# Antibody Fv variants against a Staphylococcaceae VRR-NUC domain-containing protein

The target is a VRR-NUC domain-containing protein from Staphylococcaceae.

Target sequence: MRENKIEQHLKNEIEKMNGMCLKFTSSIRGVPDRIILLPENRIYFVELKNEKGRLSKTQKYVHKQFKKLGVHVYVPYSKSEVDKFIDEVCKNGN

Starting Fv, numbered sequentially along each chain: VH: QVQLVQSGAEVKKPGSSVKVSCKASGGTFDVYQFHWVRQAPGQGLEWIGRILTSIDKTNYNQKFKGRATITADKSTSTAYMELSSLRSEDTAVYYCARLYGGRRGYSAYWGQGTLVTVSS VL: QIQLTQSPSSLSASVGDRVTITCSASSSVDYMYWYQQKPGKAPKAWIYYTSNLESGVPSRFSGSGSGTDYTLTISSLQPEDFATYYCQQLSSLPFTFGGGTKVEIK

In silico complex, binder last:
Amino acid sequence: MRENKIEQHLKNEIEKMNGMCLKFTSSIRGVPDRIILLPENRIYFVELKNEKGRLSKTQKYVHKQFKKLGVHVYVPYSKSEVDKFIDEVCKNGN
Amino acid sequence: QVQLVQSGAEVKKPGSSVKVSCKASGGTFDVYQFHWVRQAPGQGLEWIGRILTSIDKTNYNQKFKGRATITADKSTSTAYMELSSLRSEDTAVYYCARLYGGRRGYSAYWGQGTLVTVSS
Amino acid sequence: QIQLTQSPSSLSASVGDRVTITCSASSSVDYMYWYQQKPGKAPKAWIYYTSNLESGVPSRFSGSGSGTDYTLTISSLQPEDFATYYCQQLSSLPFTFGGGTKVEIK
Repeated sequence: MRENKIEQHLKNEIEKMNGMCLKFTSSIRGVPDRIILLPENRIYFVELKNEKGRLSKTQKYVHKQFKKLGVHVYVPYSKSEVDKFIDEVCKNGN
Repeated sequence: QVQLVQSGAEVKKPGSSVKVSCKASGGTFDVYQFHWVRQAPGQGLEWIGRILTSIDKTNYNQKFKGRATITADKSTSTAYMELSSLRSEDTAVYYCARLYGGRRGYSAYWGQGTLVTVSS
Repeated sequence: QIQLTQSPSSLSASVGDRVTITCSASSSVDYMYWYQQKPGKAPKAWIYYTSNLESGVPSRFSGSGSGTDYTLTISSLQPEDFATYYCQQLSSLPFTFGGGTKVEIK
């Protein structure tokens, strides 16, 4: 599945949850490419990959820095992994 | 559970406007989206548009661009759909609905419908 | 715009029959949603995310499919199942419905 199609699926599912799925950018290379905002002050970071994608060395380093601050970066590689992420987010909400 | 209660039936002349209301009641208000769907007599369902009340974002079916306006008032938990420049083919039952809010989220709920009759 | 084509547009079947309704999308969708509507009433949510039954929907109903081809199946038709069934996609704006399938019991 093309990355653009996985991105659209993620955006659709987040909007069903009354949220925003925004492009996330920084002067620092390797930041997650999506920030997700949901009602009741819930924020998530997502790095989208297609099935053949891999985290770069820079991405792995930056994601590790996020983790040291207690911020998990989700890395779904498919529509089904996006669905798994959505299920986890719904479970943690209401 | 959440209930969607719509305003009463209306009879309108061609060229006029109608504004249908939809109040969410009967539970915790967490309805962040209202969809509007219509059904002409003996016909199928037609999606008009939606509003994401969380961020006041609207989307419209292109068929209704320029004629339909969807709004919401969070303080009264009420959504509105206004259709202008009415024609006889706009005669239909107009439904508001909350469509699915997530994989484990909100069930879909439909209002009772509002008959709008456009006749001279 | 994704067009949904339901087939058949109407059918007549006996109590106890297995009934299959199809919904074909003009391009791939993520999931299919189904509604039951009885005459004079608002539609009711019936099946969501392709295969999940809404609360109160009898277990004789099932949904399946992926990509462009989806089905709603009634394993043993009952008199209370006469209604019109609509499919809807929520993957691409505008969120189109199928034309409906009217089920009559004979």

All structures and outcomes here are computed rather than measured, with each replacement judged by how a model rates the predicted interface.

## Step 1: light p.Tyr49Ser

Light Tyr49 in CDR-L2 lies against target Glu13 and hydrogen-bonds to it. Compared with the starting design, which is the first reference, serine is computed to be strongly unfavorable. The variant has no reliable pose, but serine is probably too short to supply either contact.

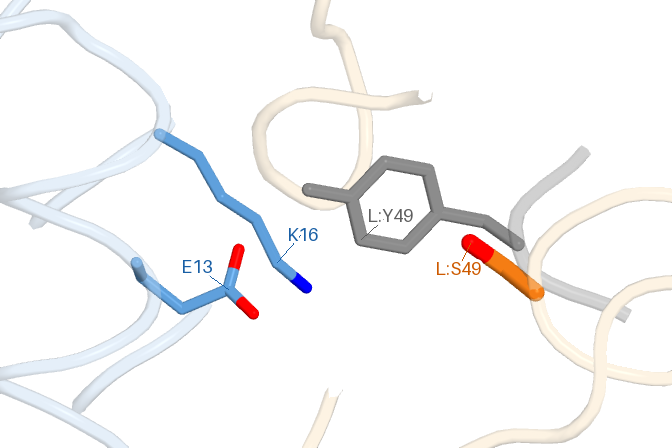
Light p.Tyr49Ser beside target Glu13 and Lys16, with the old side chain gray, the new one orange and target residues blue. These views use one predicted model apiece and draw its polar contacts as dashes; the description keeps to bonds found in a majority of the models.

## Step 2: heavy p.Tyr32Ile

In CDR-H1, heavy Tyr32 rests against target Asn18 and Pro39. Isoleucine here is computed to be unfavorable, and the reference stands. Its contacts are uncertain; a branched side chain may cover this surface less well than a flat ring.

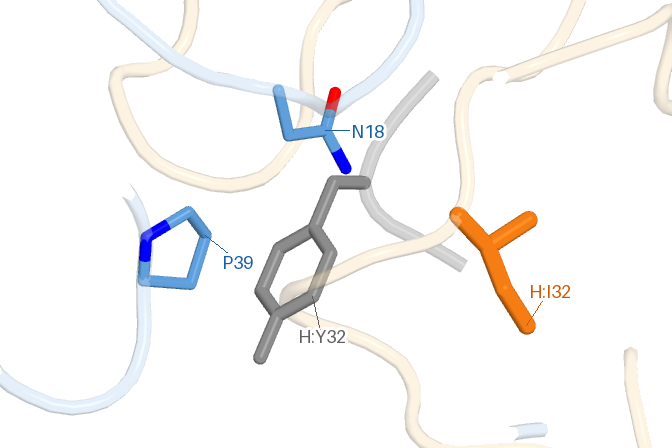
Heavy p.Tyr32Ile with target Asn18 and Pro39.

## Step 3: heavy p.Ile55Tyr

Heavy Ile55 in CDR-H2 makes a nonpolar contact with target Met20. The replacement by tyrosine is computed to be favorable, and this variant becomes the reference.

Tyr55 keeps the Met20 contact, lies against target Gly19 and hydrogen-bonds to its backbone. Nearby, heavy Leu52 gains contact with target Glu15. Glycine leaves its backbone accessible, which likely suits a ring that carries a polar group.

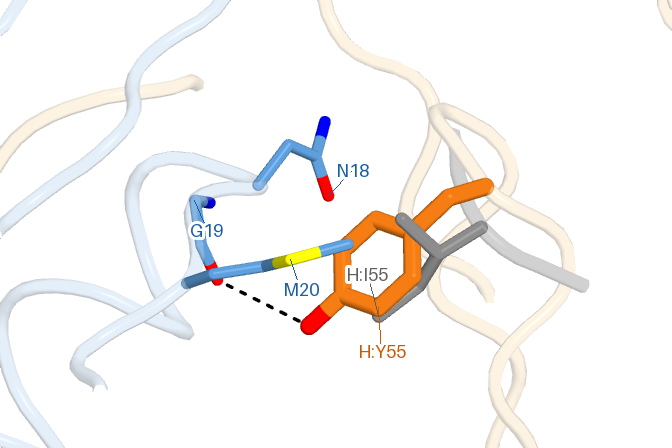
Heavy p.Ile55Tyr with target Asn18, Gly19 and Met20.

## Step 4: heavy p.Tyr55Leu

Leucine takes the place of heavy Tyr55, which spans target Gly19 and Met20. The result is computed to be strongly unfavorable, so tyrosine stays. No dependable pose emerges, but leucine, like isoleucine, lacks both the ring and the hydroxyl, suggesting that hydrophobicity alone is not enough here.

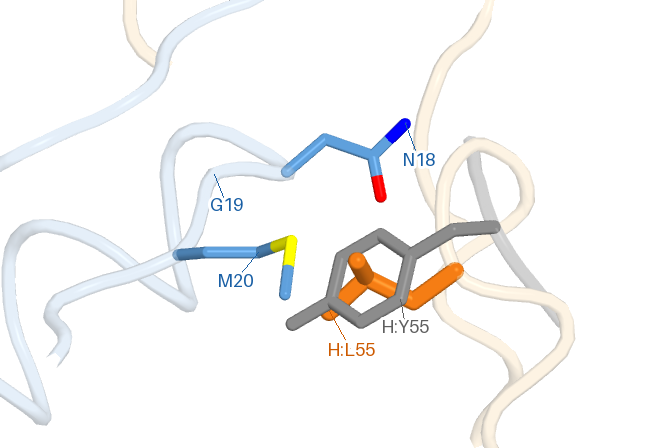
Heavy p.Tyr55Leu with target Asn18, Gly19 and Met20.

## Step 5: heavy p.Val31Asp + p.Arg50Lys + p.Arg103Lys + light p.Tyr33Trp

Heavy Val31 in CDR-H1 grazes target Asn18, and heavy Arg50 in CDR-H2 forms a salt bridge with target Glu15. Heavy Arg103 in CDR-H3 pairs with target Asp83 and Asp87 and touches Ile86, while light Tyr33 in CDR-L1 hydrogen-bonds to target Lys16. Together, the four replacements are computed to be strongly unfavorable, and none is kept.

The complex cannot be modelled with confidence, and no single replacement can be blamed. Lysine keeps arginine's charge but loses its broad hydrogen-bonding head, and tryptophan lacks tyrosine's hydroxyl; either could contribute.

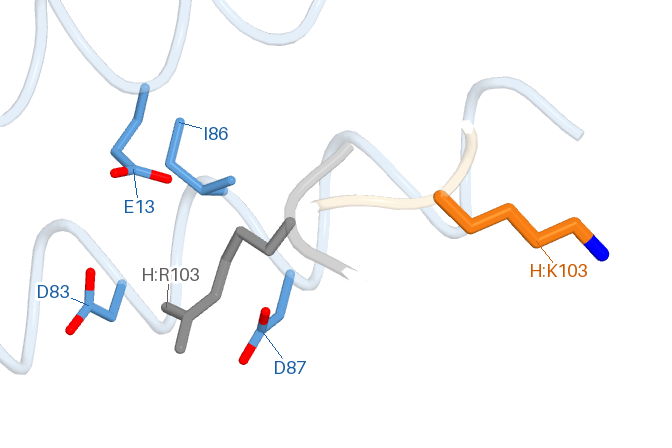
Heavy p.Arg103Lys, overlaid on the reference pose, with target Glu13, Asp83, Ile86 and Asp87.

## Step 6: heavy p.Arg103Tyr

This step changes only heavy Arg103, the partner of target Asp83 and Asp87. Tyrosine is computed to be unfavorable by a wide margin. Its placement is unreliable, but the two aspartates sit about one helical turn apart, and a neutral ring presumably cannot make up for salt bridges to both.

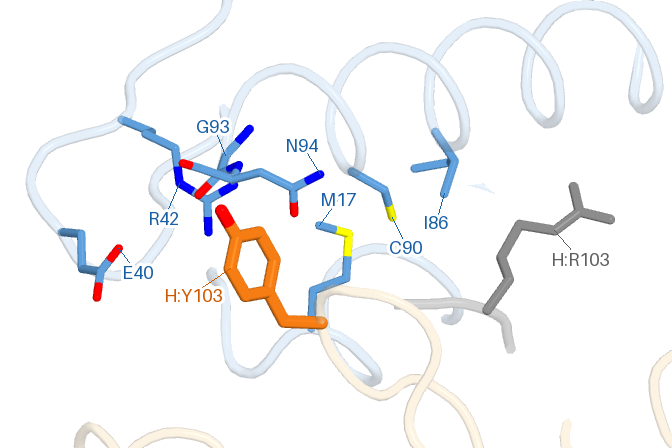
Heavy p.Arg103Tyr, overlaid on the reference pose, with target residues including Met17, Ile86 and Cys90.

## Step 7: light p.Tyr31Leu

Light Tyr31 in CDR-L1 contacts target His9 and Lys79 and hydrogen-bonds to Asp83. With leucine, the design is computed to be strongly unfavorable. The new contacts are unresolved. Tyrosine links two target helices, and leucine likely lacks the reach and polarity to do so.

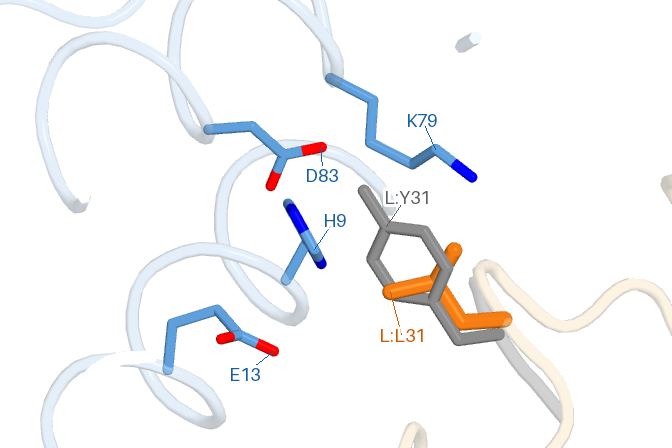
Light p.Tyr31Leu, overlaid on the reference pose, with target His9, Glu13, Lys79 and Asp83.

## Step 8: heavy p.Gln33Asn + p.Tyr55Ile + p.Gly102Pro + light p.Asp30Ser

Heavy Gln33 in CDR-H1 hydrogen-bonds to the backbone of target Glu15, and heavy Tyr55 covers target Gly19 and Met20. Heavy Gly102 in CDR-H3 skims target Lys16, Met17 and Cys90. Light Asp30 in CDR-L1 bonds to target His9 and, through its own backbone, to Lys79. The combination is computed to be strongly unfavorable and is dropped.

There is no trustworthy pose to inspect. Returning to Ile55 undoes step 3 and plausibly explains part of the loss, and proline may constrain CDR-H3, but the effects are not separated.

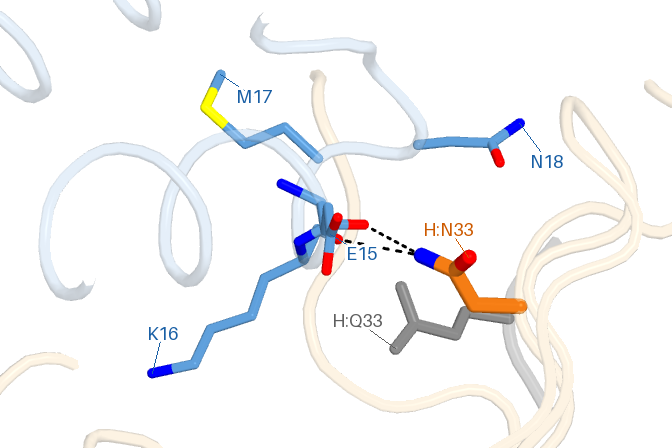
Heavy p.Gln33Asn with target Glu15, Lys16, Met17 and Asn18.

## Step 9: heavy p.Leu52Tyr

Heavy Leu52 in CDR-H2 sits against target Glu15. Enlarging it to tyrosine is computed to be highly unfavorable. The model gives no firm placement, though the ring may crowd a spot that leucine already fills.

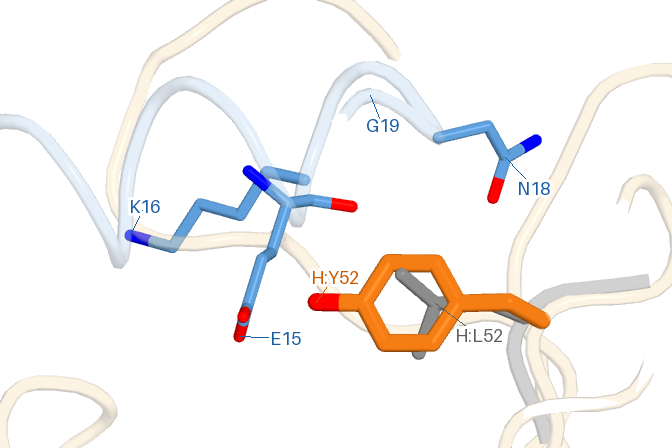
Heavy p.Leu52Tyr, overlaid on the reference pose, with target Glu15, Lys16, Asn18 and Gly19.

## Step 10: heavy p.Gly102Tyr

Heavy Gly102 has only marginal contact with target Lys16, Met17 and Cys90. Adding a tyrosine side chain is computed to be unfavorable. Without a reliable pose the cause is open: room may be limited, or the loop may need glycine's flexibility.

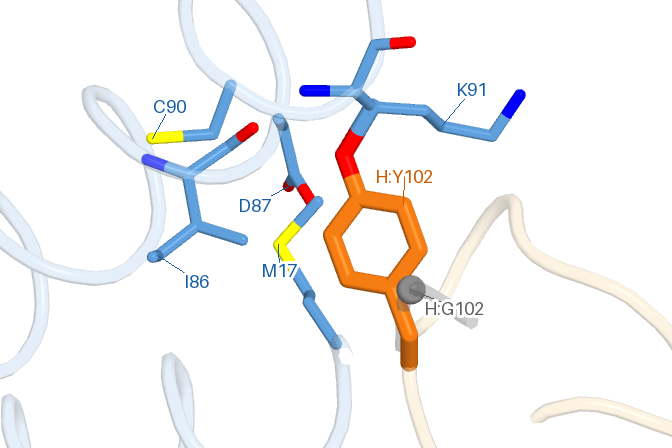
Heavy p.Gly102Tyr with target Met17, Ile86, Asp87, Cys90 and Lys91.

## Step 11: heavy p.Arg50Phe

Phenylalanine replaces heavy Arg50, the salt-bridge partner of target Glu15. This is computed to be strongly unfavorable. The geometry is uncertain, but leaving a carboxylate beside a nonpolar ring, without its countercharge, is a likely cost.

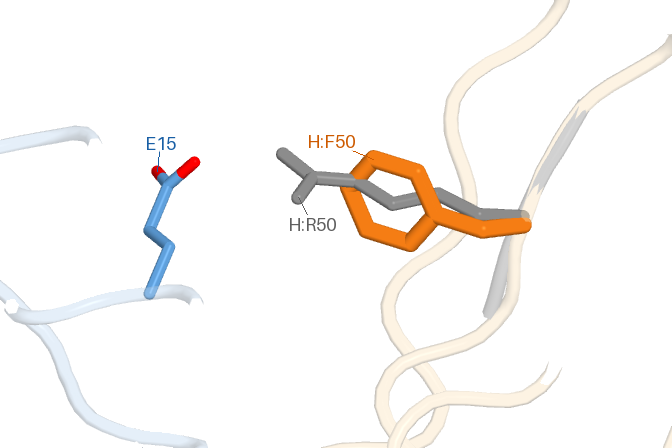
Heavy p.Arg50Phe, overlaid on the reference pose, with target Glu15.

## Step 12: light p.Tyr33Ile

Light Tyr33 hydrogen-bonds to target Lys16. Isoleucine is computed to be very unfavorable, leaving the step 3 design as the reference. No new contacts can be assigned, but the shorter, nonpolar side chain cannot form that bond, which may account for the loss.

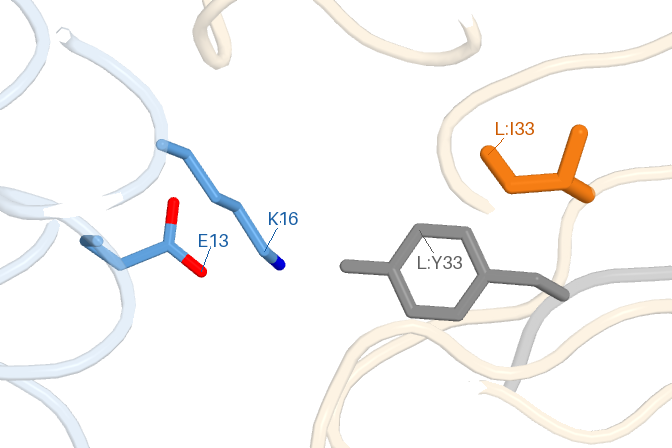
Light p.Tyr33Ile with target Glu13 and Lys16.

## Step 13: heavy p.Val31Lys

Heavy Val31 only brushes target Asn18. Lysine is computed to be favorable and is carried into the new reference.

Lys31 itself makes just glancing contact with target Asn18 and Glu40, while the backbones of heavy Asp30 and Thr53 gain hydrogen bonds to target Asn18. Attraction to Glu40 and a better seating of the neighboring loops may both help.

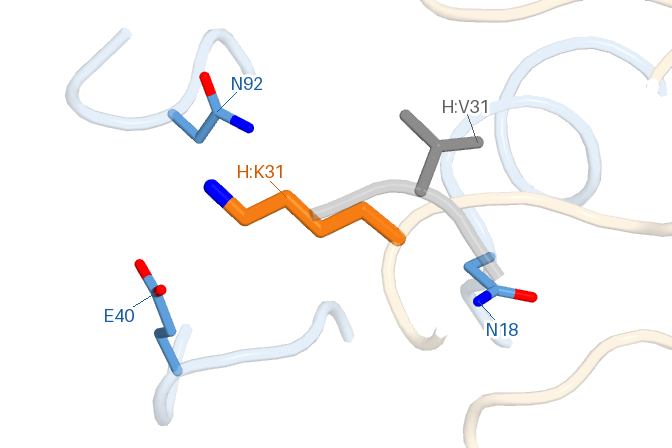
Heavy p.Val31Lys with target Asn18, Glu40 and Asn92.

## Step 14: heavy p.Ser54Arg

Heavy Ser54 in CDR-H2 nestles against target Asn18, hydrogen-bonding to both its backbone and its side chain. Arginine is computed to be strongly unfavorable, so serine remains. The pose is unresolved; a long, charged side chain probably cannot fit where the small hydroxyl does.

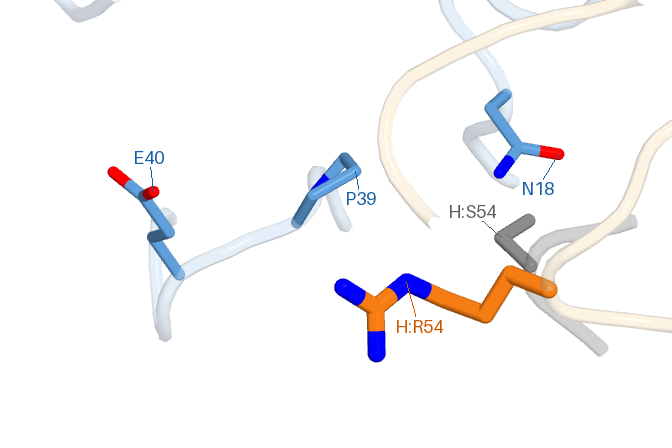
Heavy p.Ser54Arg with target Asn18, Pro39 and Glu40.

## Step 15: heavy p.Gln33Asn + p.Tyr100Trp + light p.Asp30Ser + p.Ser91Tyr

Heavy Gln33 bonds to the backbone of target Glu15, and heavy Tyr100 in CDR-H3 grazes target Lys16. Light Asp30 contacts target His9 and Lys79, and light Ser91 in CDR-L3 bonds through its backbone to target Asn12. This set is computed to be favorable, and all four replacements enter the reference.

Heavy Asn33 now bonds to the backbone of target Lys16, while heavy Trp100 and light Ser30 keep their predecessors' contacts. Light Tyr91 retains the Asn12 bond, adds hydrogen bonds to target Gln8 and the Lys5 backbone, and lies against Gln8 and His9. Light Tyr31 also gains packing against target Asp83.

The wider coverage of the target's first helix by Tyr91 is a plausible cause, but no variant isolates it. Heavy Asn33 and light Ser30 also appear in step 8, so an unfavorable combination need not rule out its members.

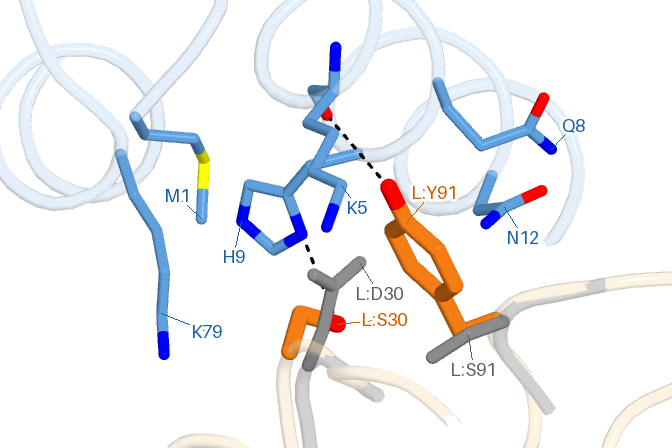
Light p.Asp30Ser + p.Ser91Tyr with target Met1, Lys5, Gln8, His9, Asn12 and Lys79.

## Final design and what the predictions favor

The step 15 design is the best overall, computed to be far more favorable than the start and with a confidently predicted interface. It carries heavy p.Val31Lys + p.Gln33Asn + p.Ile55Tyr + p.Tyr100Trp and light p.Asp30Ser + p.Ser91Tyr.

Final Fv: VH: QVQLVQSGAEVKKPGSSVKVSCKASGGTFDKYNFHWVRQAPGQGLEWIGRILTSYDKTNYNQKFKGRATITADKSTSTAYMELSSLRSEDTAVYYCARLWGGRRGYSAYWGQGTLVTVSS VL: QIQLTQSPSSLSASVGDRVTITCSASSSVSYMYWYQQKPGKAPKAWIYYTSNLESGVPSRFSGSGSGTDYTLTISSLQPEDFATYYCQQLYSLPFTFGGGTKVEIK

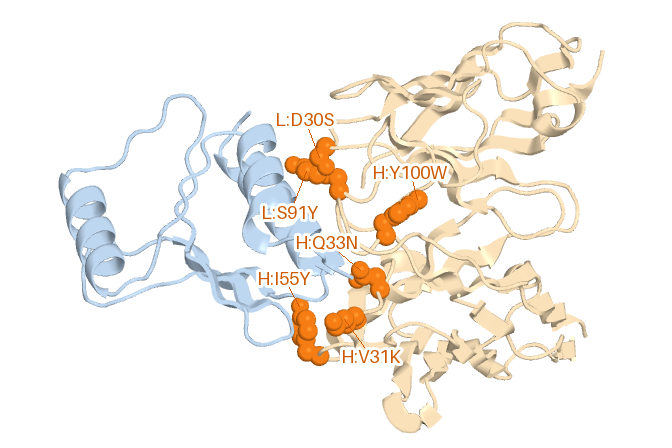
The final complex, with the target pale blue, the binder pale orange and side chains that differ from the start as orange spheres.

The predictions favor positive charges opposite the target's acidic residues: heavy Arg50 at Glu15, heavy Arg103 at Asp83 and Asp87, and heavy Lys31, which forms a salt bridge with Glu40 in the final model. Heavy Arg104 also pairs with target Asp87 there, though it is untested.

They favor tyrosines where a ring and hydroxyl can reach polar groups: light 31, 33 and 49 along the target helices, and heavy 55 over target Gly19 and Met20. Light Tyr91 fits this pattern but is supported only in combination. Near target Asn18, tyrosine is also preferred to isoleucine at heavy 32.

The predictions disfavor trading the tested tyrosines for aliphatic or small residues, replacing heavy Arg50 or Arg103 with aromatics, and adding bulk at heavy Leu52, Ser54 or Gly102.